Side-chain changes in a nanobody directed against a fungal DRBM domain-containing protein

The binder covered a largely helical surface of the target, a DRBM domain-containing protein from Phanerochaetaceae. One helix presented leucine, isoleucine and amide side chains, and a neighbouring helical stretch contributed tyrosines. All structures and effects on binding described here came from prediction, and none from laboratory measurement.

Target sequence: MAEPTHWRLQLNNLLQISWGVHSLRWEQSQTGSQHSSPWVAVAFIQNVEWGRGQAHSLGAAKEEAARVAYRALYRHLYHVDP

Starting nanobody (VHH) sequence: QVQLQESGGGLVQAGGSLRLSCAASGSTFSINIMGWYRQAPGKEREFVAAIISGGNTNYADSVKGRFTISRDNAKNTVYLQMNSLKPEDTAVYYCAVLKLPPNLEVYWGQGTQVTVSS

Predicted complex (target, then binder):
Amino acid sequence: MAEPTHWRLQLNNLLQISWGVHSLRWEQSQTGSQHSSPWVAVAFIQNVEWGRGQAHSLGAAKEEAARVAYRALYRHLYHVDP
Amino acid sequence: QVQLQESGGGLVQAGGSLRLSCAASGSTFSINIMGWYRQAPGKEREFVAAIISGGNTNYADSVKGRFTISRDNAKNTVYLQMNSLKPEDTAVYYCAVLKLPPNLEVYWGQGTQVTVSS
Repeated sequence: MAEPTHWRLQLNNLLQISWGVHSLRWEQSQTGSQHSSPWVAVAFIQNVEWGRGQAHSLGAAKEEAARVAYRALYRHLYHVDP
Repeated sequence: QVQLQESGGGLVQAGGSLRLSCAASGSTFSINIMGWYRQAPGKEREFVAAIISGGNTNYADSVKGRFTISRDNAKNTVYLQMNSLKPEDTAVYYCAVLKLPPNLEVYWGQGTQVTVSS
């Protein structure tokens, strides 16, 4: 299934033309097995949390975290929503 | 596919000015962010300035007050006015653009040399 928004790619591209992709790192964890969305992903940029997502899969959790981080970074850099 | 054509580089005395231009052609629909990076010999490439289609800008601290980024949306062209140039501004300057979905790519120019002599 295609993911036309591709938030991780969008975040990487925004960083490539701003603070640099090297400023991004990920932390992830899995909550208890009875949670319907057990995966948590956190995007850190320059060692500060910029986005967090929770989902049924790690990929989906990272996509949500990247969406949040992208929107926050864009607003920080340019002072308007994307 | 976007092609980027940079121009305006060259040799200039310290304290002088240069104006860089970068024209985007090809599939320019939805270009949102246009900007400049630079890389000096032996150093990592660094961000200089960027501008979004609505006109908001972001500058590296090292160039604030000396450099001004602008764009002409009708021409898909971004400019960098560089004033009060210093020898440490010597670098290859690269133009970059970022498109909105569905074309999620960053396009880079080939670079133009700026040399600031004392």

Residues were numbered sequentially along each chain, without an antibody scheme. Initially, the binder's CDR1 and CDR2 loops lay around target Y74 and Y78, CDR3 ran along the target from H6 to I17, and framework residues met target Q16, I17 and S18. Each step changed the baseline, meaning the best binder design so far.

Step 1 combined P101R, L104A and E105G in CDR3. P101 had rested on target Q10, L104 had covered target H6, L9 and Q10 while hydrogen-bonding through its backbone to N13, and E105 had grazed target N13. Grafting these changes onto the baseline was predicted to loosen its grip greatly. No reliable binding arrangement emerged. Losing a rigid proline while gaining a flexible glycine may have unsettled the loop.

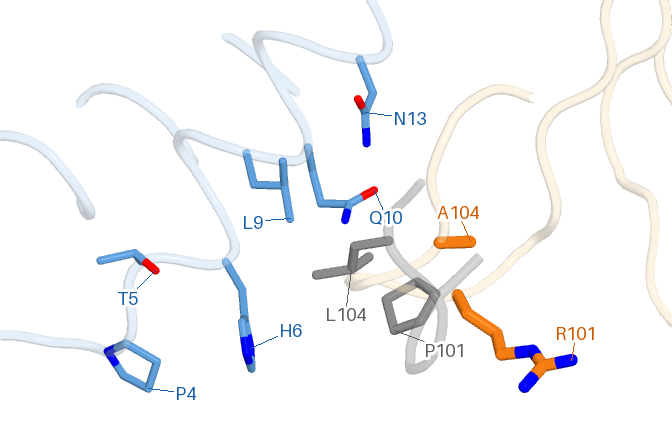
L104A and P101R near target H6, L9 and Q10, with old side chains gray, new ones orange and target residues blue, as in all close-ups. The close-ups each come from a single predicted structure, whose polar contacts are dashed; the text follows the consensus of the predictions, so the two can differ.

Step 2 introduced N32D, I52V and V106Y. N32 in CDR1 had hydrogen-bonded to target Y74, I52 in CDR2 had lain against target Y74 and Y78, and V106 in CDR3 had met target N13 and Q16. The predicted effect on binding was strongly detrimental. The binder could not be placed with confidence. Tyrosine may have crowded the helix, or valine underfilled the aromatic patch.

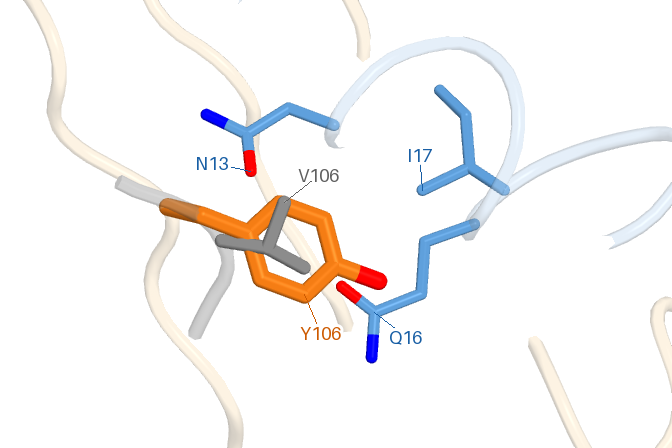
V106Y beside target N13, Q16 and I17.

Step 3 made I52P, L98S and L104Q. I52 had touched the target tyrosines, L98 in CDR3 target N13 and I17, and L104 target H6, L9, Q10 and N13. With these changes, the complex was expected to be far less stable. Its geometry was uncertain, plausibly because the changes stripped hydrophobic surface from across the interface.

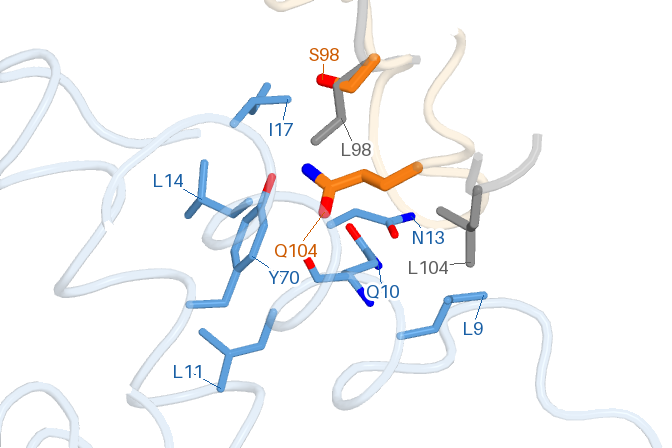
L104Q and L98S near target L9, Q10, N13 and I17, overlaid on the earlier design's pose.

Step 4 tested E105G alone, at the CDR3 position that had skimmed target N13. Grafting it onto the baseline improved the predicted grip, and it was carried forward. Glycine remained just as marginal a contact, so the contacts did not explain the gain. Added backbone freedom or the loss of a negative charge may have helped.

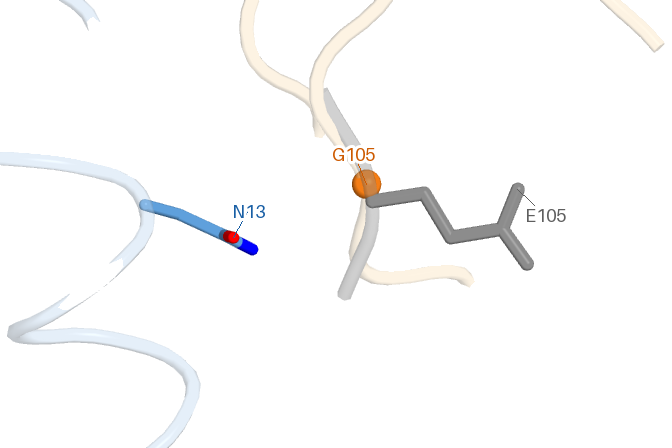
E105G next to target N13.

Step 5 tested L104A alone, shortening the side chain that had covered target H6, L9 and Q10. Its computed effect on binding was about neutral, and the baseline was kept. Alanine only brushed target N13, suggesting that the leucine's contacts had contributed little. Of the changes in step 1, P101R now seemed the likeliest liability, although the combination could have been responsible.

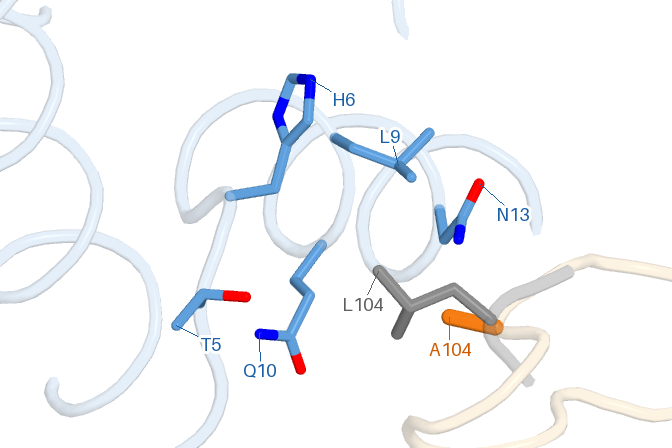
L104A opposite target H6, L9, Q10 and N13.

Step 6 combined I52H, A96L and L98T. I52 had leaned on target Y74 and Y78, A96 at the base of CDR3 had just reached target I17, and L98 had met target N13 and I17. The complex was predicted to become much less stable. No dependable pose was found, perhaps because histidine and threonine brought polar groups into hydrophobic contacts.

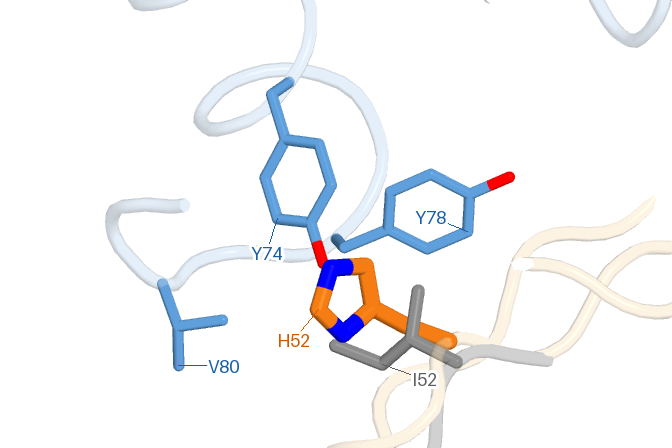
I52H near target Y74, Y78 and V80, superimposed on the earlier design's pose.

Step 7 paired L98S with G105H. L98 had lain over target N13 and I17, whereas G105 had scarcely met target N13. Adding the pair was predicted to weaken the grip severely. The binder's position was unresolved. Serine could not be expected to cover target I17 as leucine had, although histidine may also have constrained the loop.

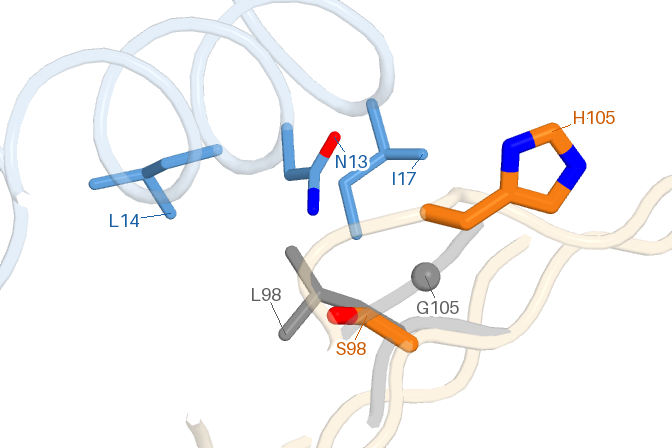
L98S and G105H near target N13, L14 and I17, mapped onto the earlier design's pose.

Step 8 introduced I52L, L100I and L104F. I52 had contacted target Y74 and Y78, L100 in CDR3 had grazed target Y70, and L104 had covered target H6, L9 and Q10. The modelled effect on binding was strongly unfavorable. L52 and F104 kept their predecessors' partners, while I100 made no persistent contact. These small differences did not account for so large a loss; side-chain shape may have mattered.

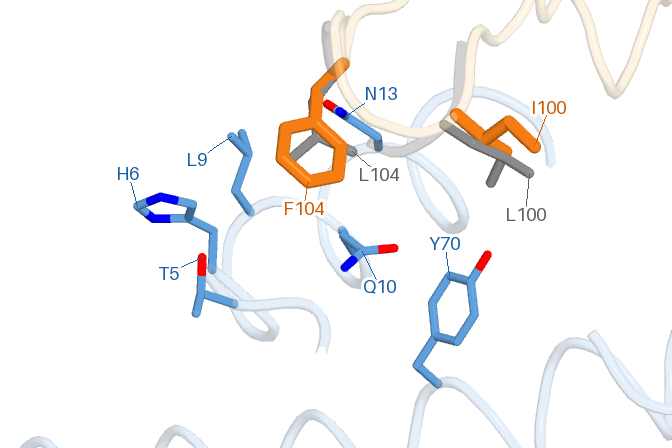
L104F and L100I with target H6, L9, Q10 and Y70.

Step 9 made I33V, A50M and V106T. I33 in CDR1 had bridged target I17 and Y78, A50 in CDR2 had sat against target Y78, and V106 had met target N13, Q16 and I17. A far less stable complex was predicted. No credible arrangement was obtained. Methionine may have been too long for the alanine's space, while the other changes reduced hydrophobic cover around target I17.

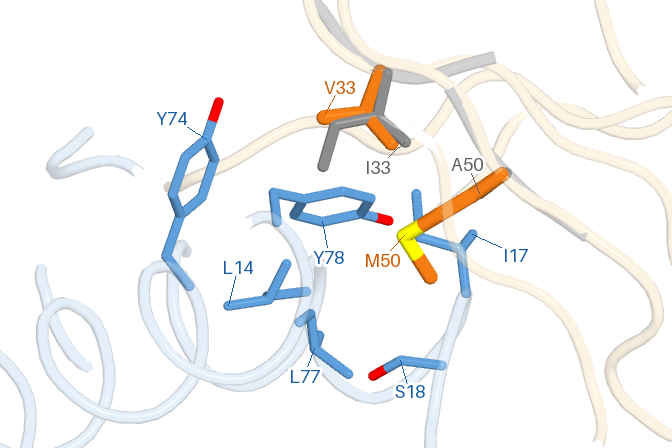
I33V and A50M near target I17 and Y78, laid over the earlier design's pose.

Step 10 paired P101V with L104F. P101 had rested on target Q10, and L104 on target H6, L9 and Q10. Grafting both onto the baseline loosened its predicted grip. V101 met target P4 instead, and F104 retained only target Q10. This suggested that the loop had shifted, possibly through loss of the proline's restraint.

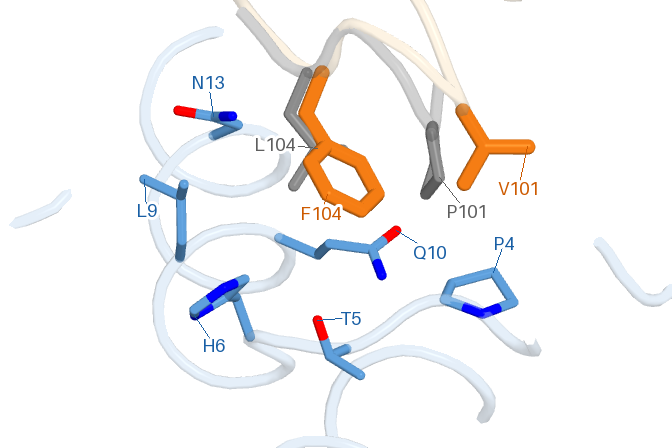
L104F and P101V near target P4, H6, L9 and Q10.

Step 11 combined N58R, A96L and L104A. N58 in CDR2 had touched target L77 and Y78, A96 had grazed target I17, and L104 had covered target H6, L9 and Q10. The predicted effect on binding was favorable, and all three entered the baseline. R58 kept the asparagine's partners, reached target S18 and hydrogen-bonded to the backbone of target I17, while the binder's Y37 lost its bond to that backbone. L96 settled against target I17, and A104 skimmed target L9 and N13. As L104A had been neutral alone, the longer reach at 58, 96 or both probably supplied the gain.

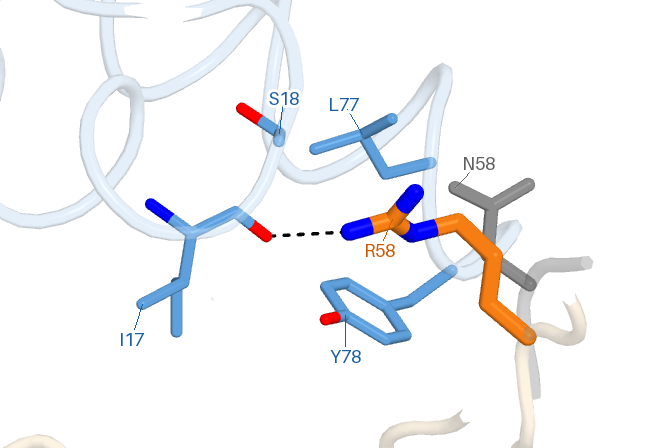
N58R among target I17, S18, L77 and Y78.

Step 12 tested R58K alone. The arginine had bonded to the backbone of target I17 and lain against target S18, L77 and Y78. With lysine, the complex was expected to be far less stable. No trustworthy pose remained, so positive charge alone appeared insufficient. Arginine's flat guanidinium group probably combined hydrogen bonding and surface contact in a way lysine could not, although the uncharged asparagine had served in earlier baselines.

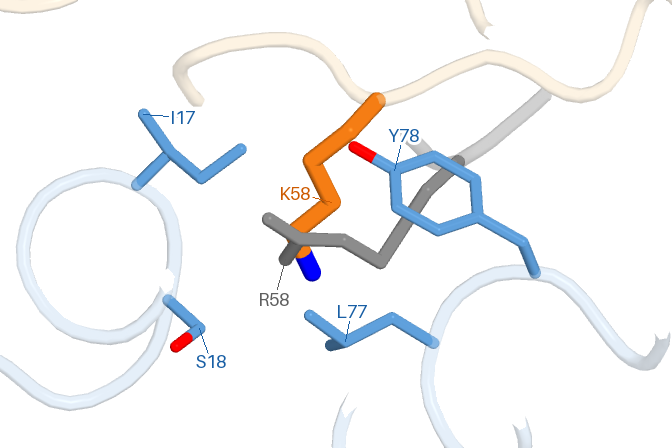
R58K beside target I17, S18, L77 and Y78.

Step 13 paired N32F with I52V. N32 had touched and hydrogen-bonded to target Y74, and I52 had contacted target Y74 and Y78. Together the changes were predicted to loosen the grip markedly. Both residues kept their neighbours, but F32 made no hydrogen bond. That loss, the smaller valine or both may have been responsible.

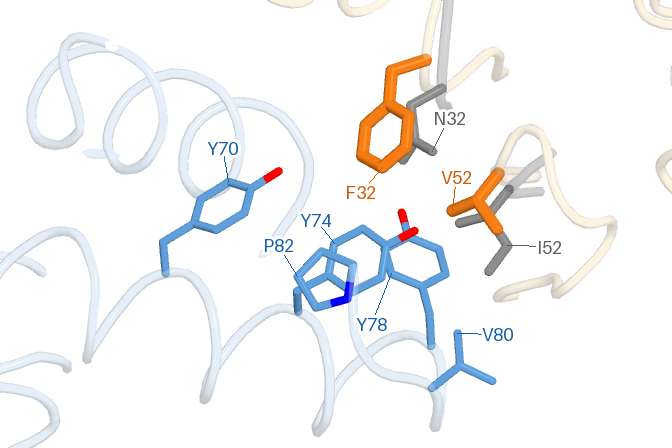
I52V and N32F against target Y74 and Y78.

Step 14 introduced I52M, P101L and V106T. I52 had adjoined the target tyrosines, P101 target Q10, and V106 target N13, Q16 and I17. The computed effect on binding was highly detrimental. The binder found no well-defined position. Methionine and leucine may have added unwanted flexibility, and threonine placed a hydroxyl where valine had offered a methyl group.

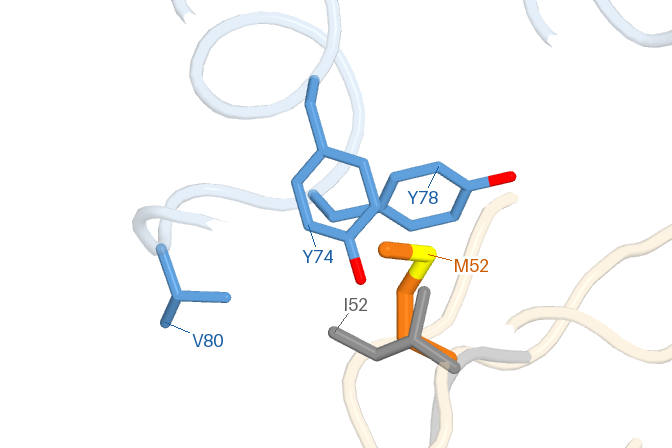
I52M near target Y74, Y78 and V80, shown on the earlier design's pose.

Step 15 made I33L, I52S and A104I. I33 had contacted target I17, Y74 and Y78, I52 the same tyrosines, and A104 the fringes of target L9 and N13. The complex was predicted to lose much of its stability. Its arrangement was indeterminate. Altering both isoleucines plausibly disrupted the hydrophobic seat for the target's rings.

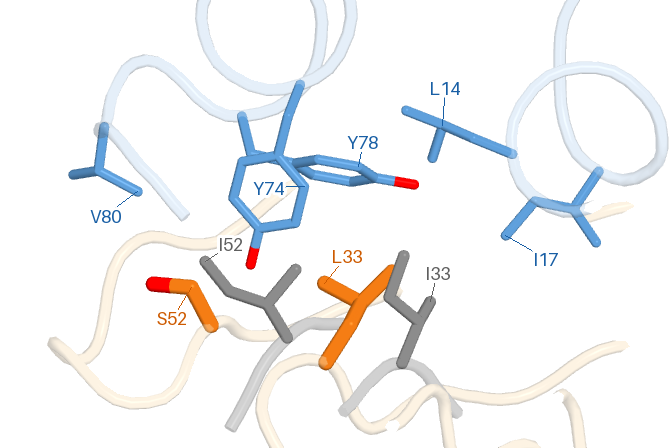
I33L and I52S near target I17, Y74 and Y78.

Step 16 paired N32D with S53R. N32 had touched and hydrogen-bonded to target Y74, while S53 in CDR2 had made no lasting target contact. Grafting the pair onto the baseline improved its predicted grip, and both were retained. D32 kept the same interactions and R53 remained out of steady contact, leaving the gain unexplained by contacts. Aspartate may have accepted a stronger bond from the tyrosine hydroxyl. If so, the loss in step 2 probably arose from the accompanying changes, but N32D was never isolated.

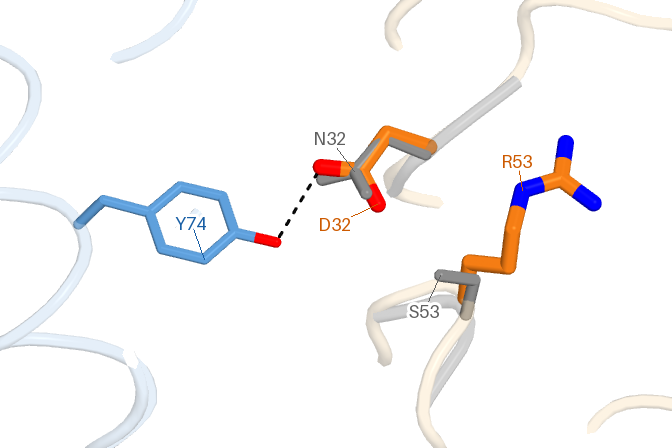
N32D and S53R with target Y74.

Step 17 combined R58K, L98Y and L100I. R58 had spanned target I17, S18, L77 and Y78, L98 had met target N13 and I17, and L100 had brushed target Q10 and Y70. The predicted effect on binding was severely adverse. No convincing pose emerged. R58K had produced such a loss by itself, so little could be inferred about its companions.

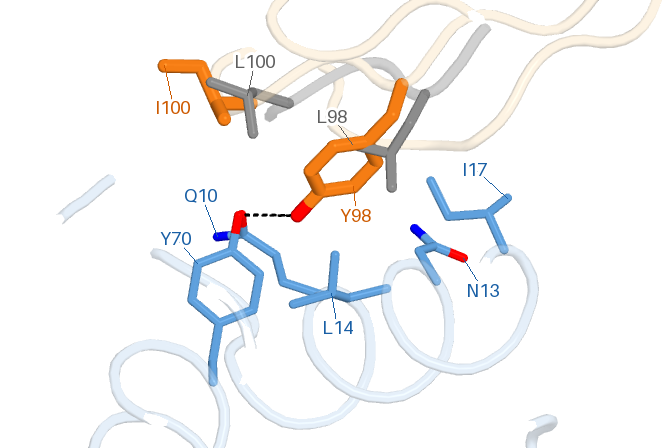
L98Y and L100I near target Q10, N13, I17 and Y70.

Step 18 paired I52Y with R58Y. I52 had lain against target Y74 and Y78, and R58 had bonded to the target I17 backbone beside S18, L77 and Y78. A much less stable complex was predicted. The binder could not be reliably positioned. The rigid rings may have crowded target Y78, and tyrosine was unlikely to reproduce the arginine's bond.

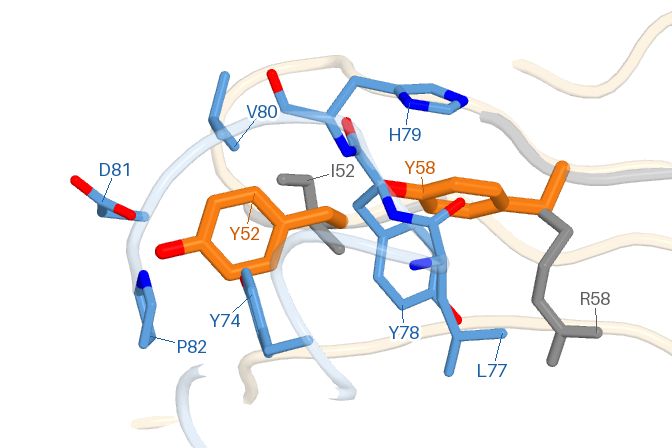
R58Y and I52Y near target Y74, L77 and Y78, overlaid on the earlier design's pose.

The best design was the baseline from step 16, carrying N32D, S53R, N58R, A96L, L104A and E105G. It was predicted to bind far better than the starting nanobody, with a confidently modelled interface.

Final sequence: QVQLQESGGGLVQAGGSLRLSCAASGSTFSIDIMGWYRQAPGKEREFVAAIIRGGNTRYADSVKGRFTISRDNAKNTVYLQMNSLKPEDTAVYYCLVLKLPPNAGVYWGQGTQVTVSS

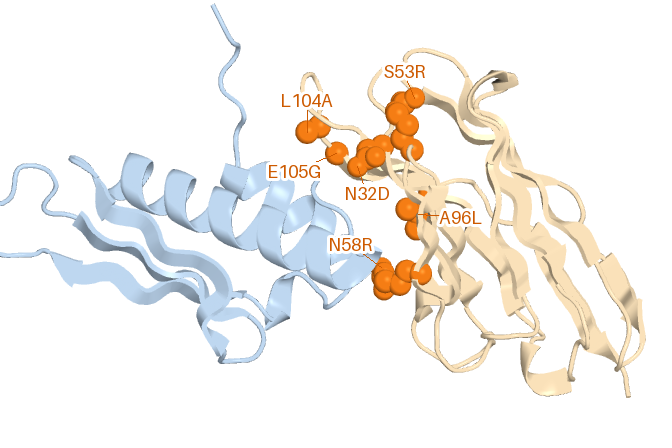
The whole final complex, with the target pale blue, the binder pale orange and side chains that differ from the start as orange spheres.

Overall, the predictions favored close hydrophobic cover of target I17, Y74 and Y78. The binder's I33, Y37, L96, L98 and V106 surrounded target I17, while I33, A50 and I52 seated target Y78. Polar anchors completed the interface: D32 bonded to target Y74, N56 to the target Y78 backbone, and R58 to the target I17 backbone. In CDR3, the predictions favored keeping proline at 101 and using glycine at 105, with alanine sufficient at 104.

The clearest change to avoid was lysine for arginine at 58. Every variant that replaced I33, I52, L98, P101 or V106, or removed the hydrogen-bonding group at 32, also had weaker predicted binding, though always alongside other changes. The predictions thus favored preserving the exact shapes of these hydrophobic side chains, even over conservative replacements, together with a hydrogen-bond acceptor at 32 and arginine at 58.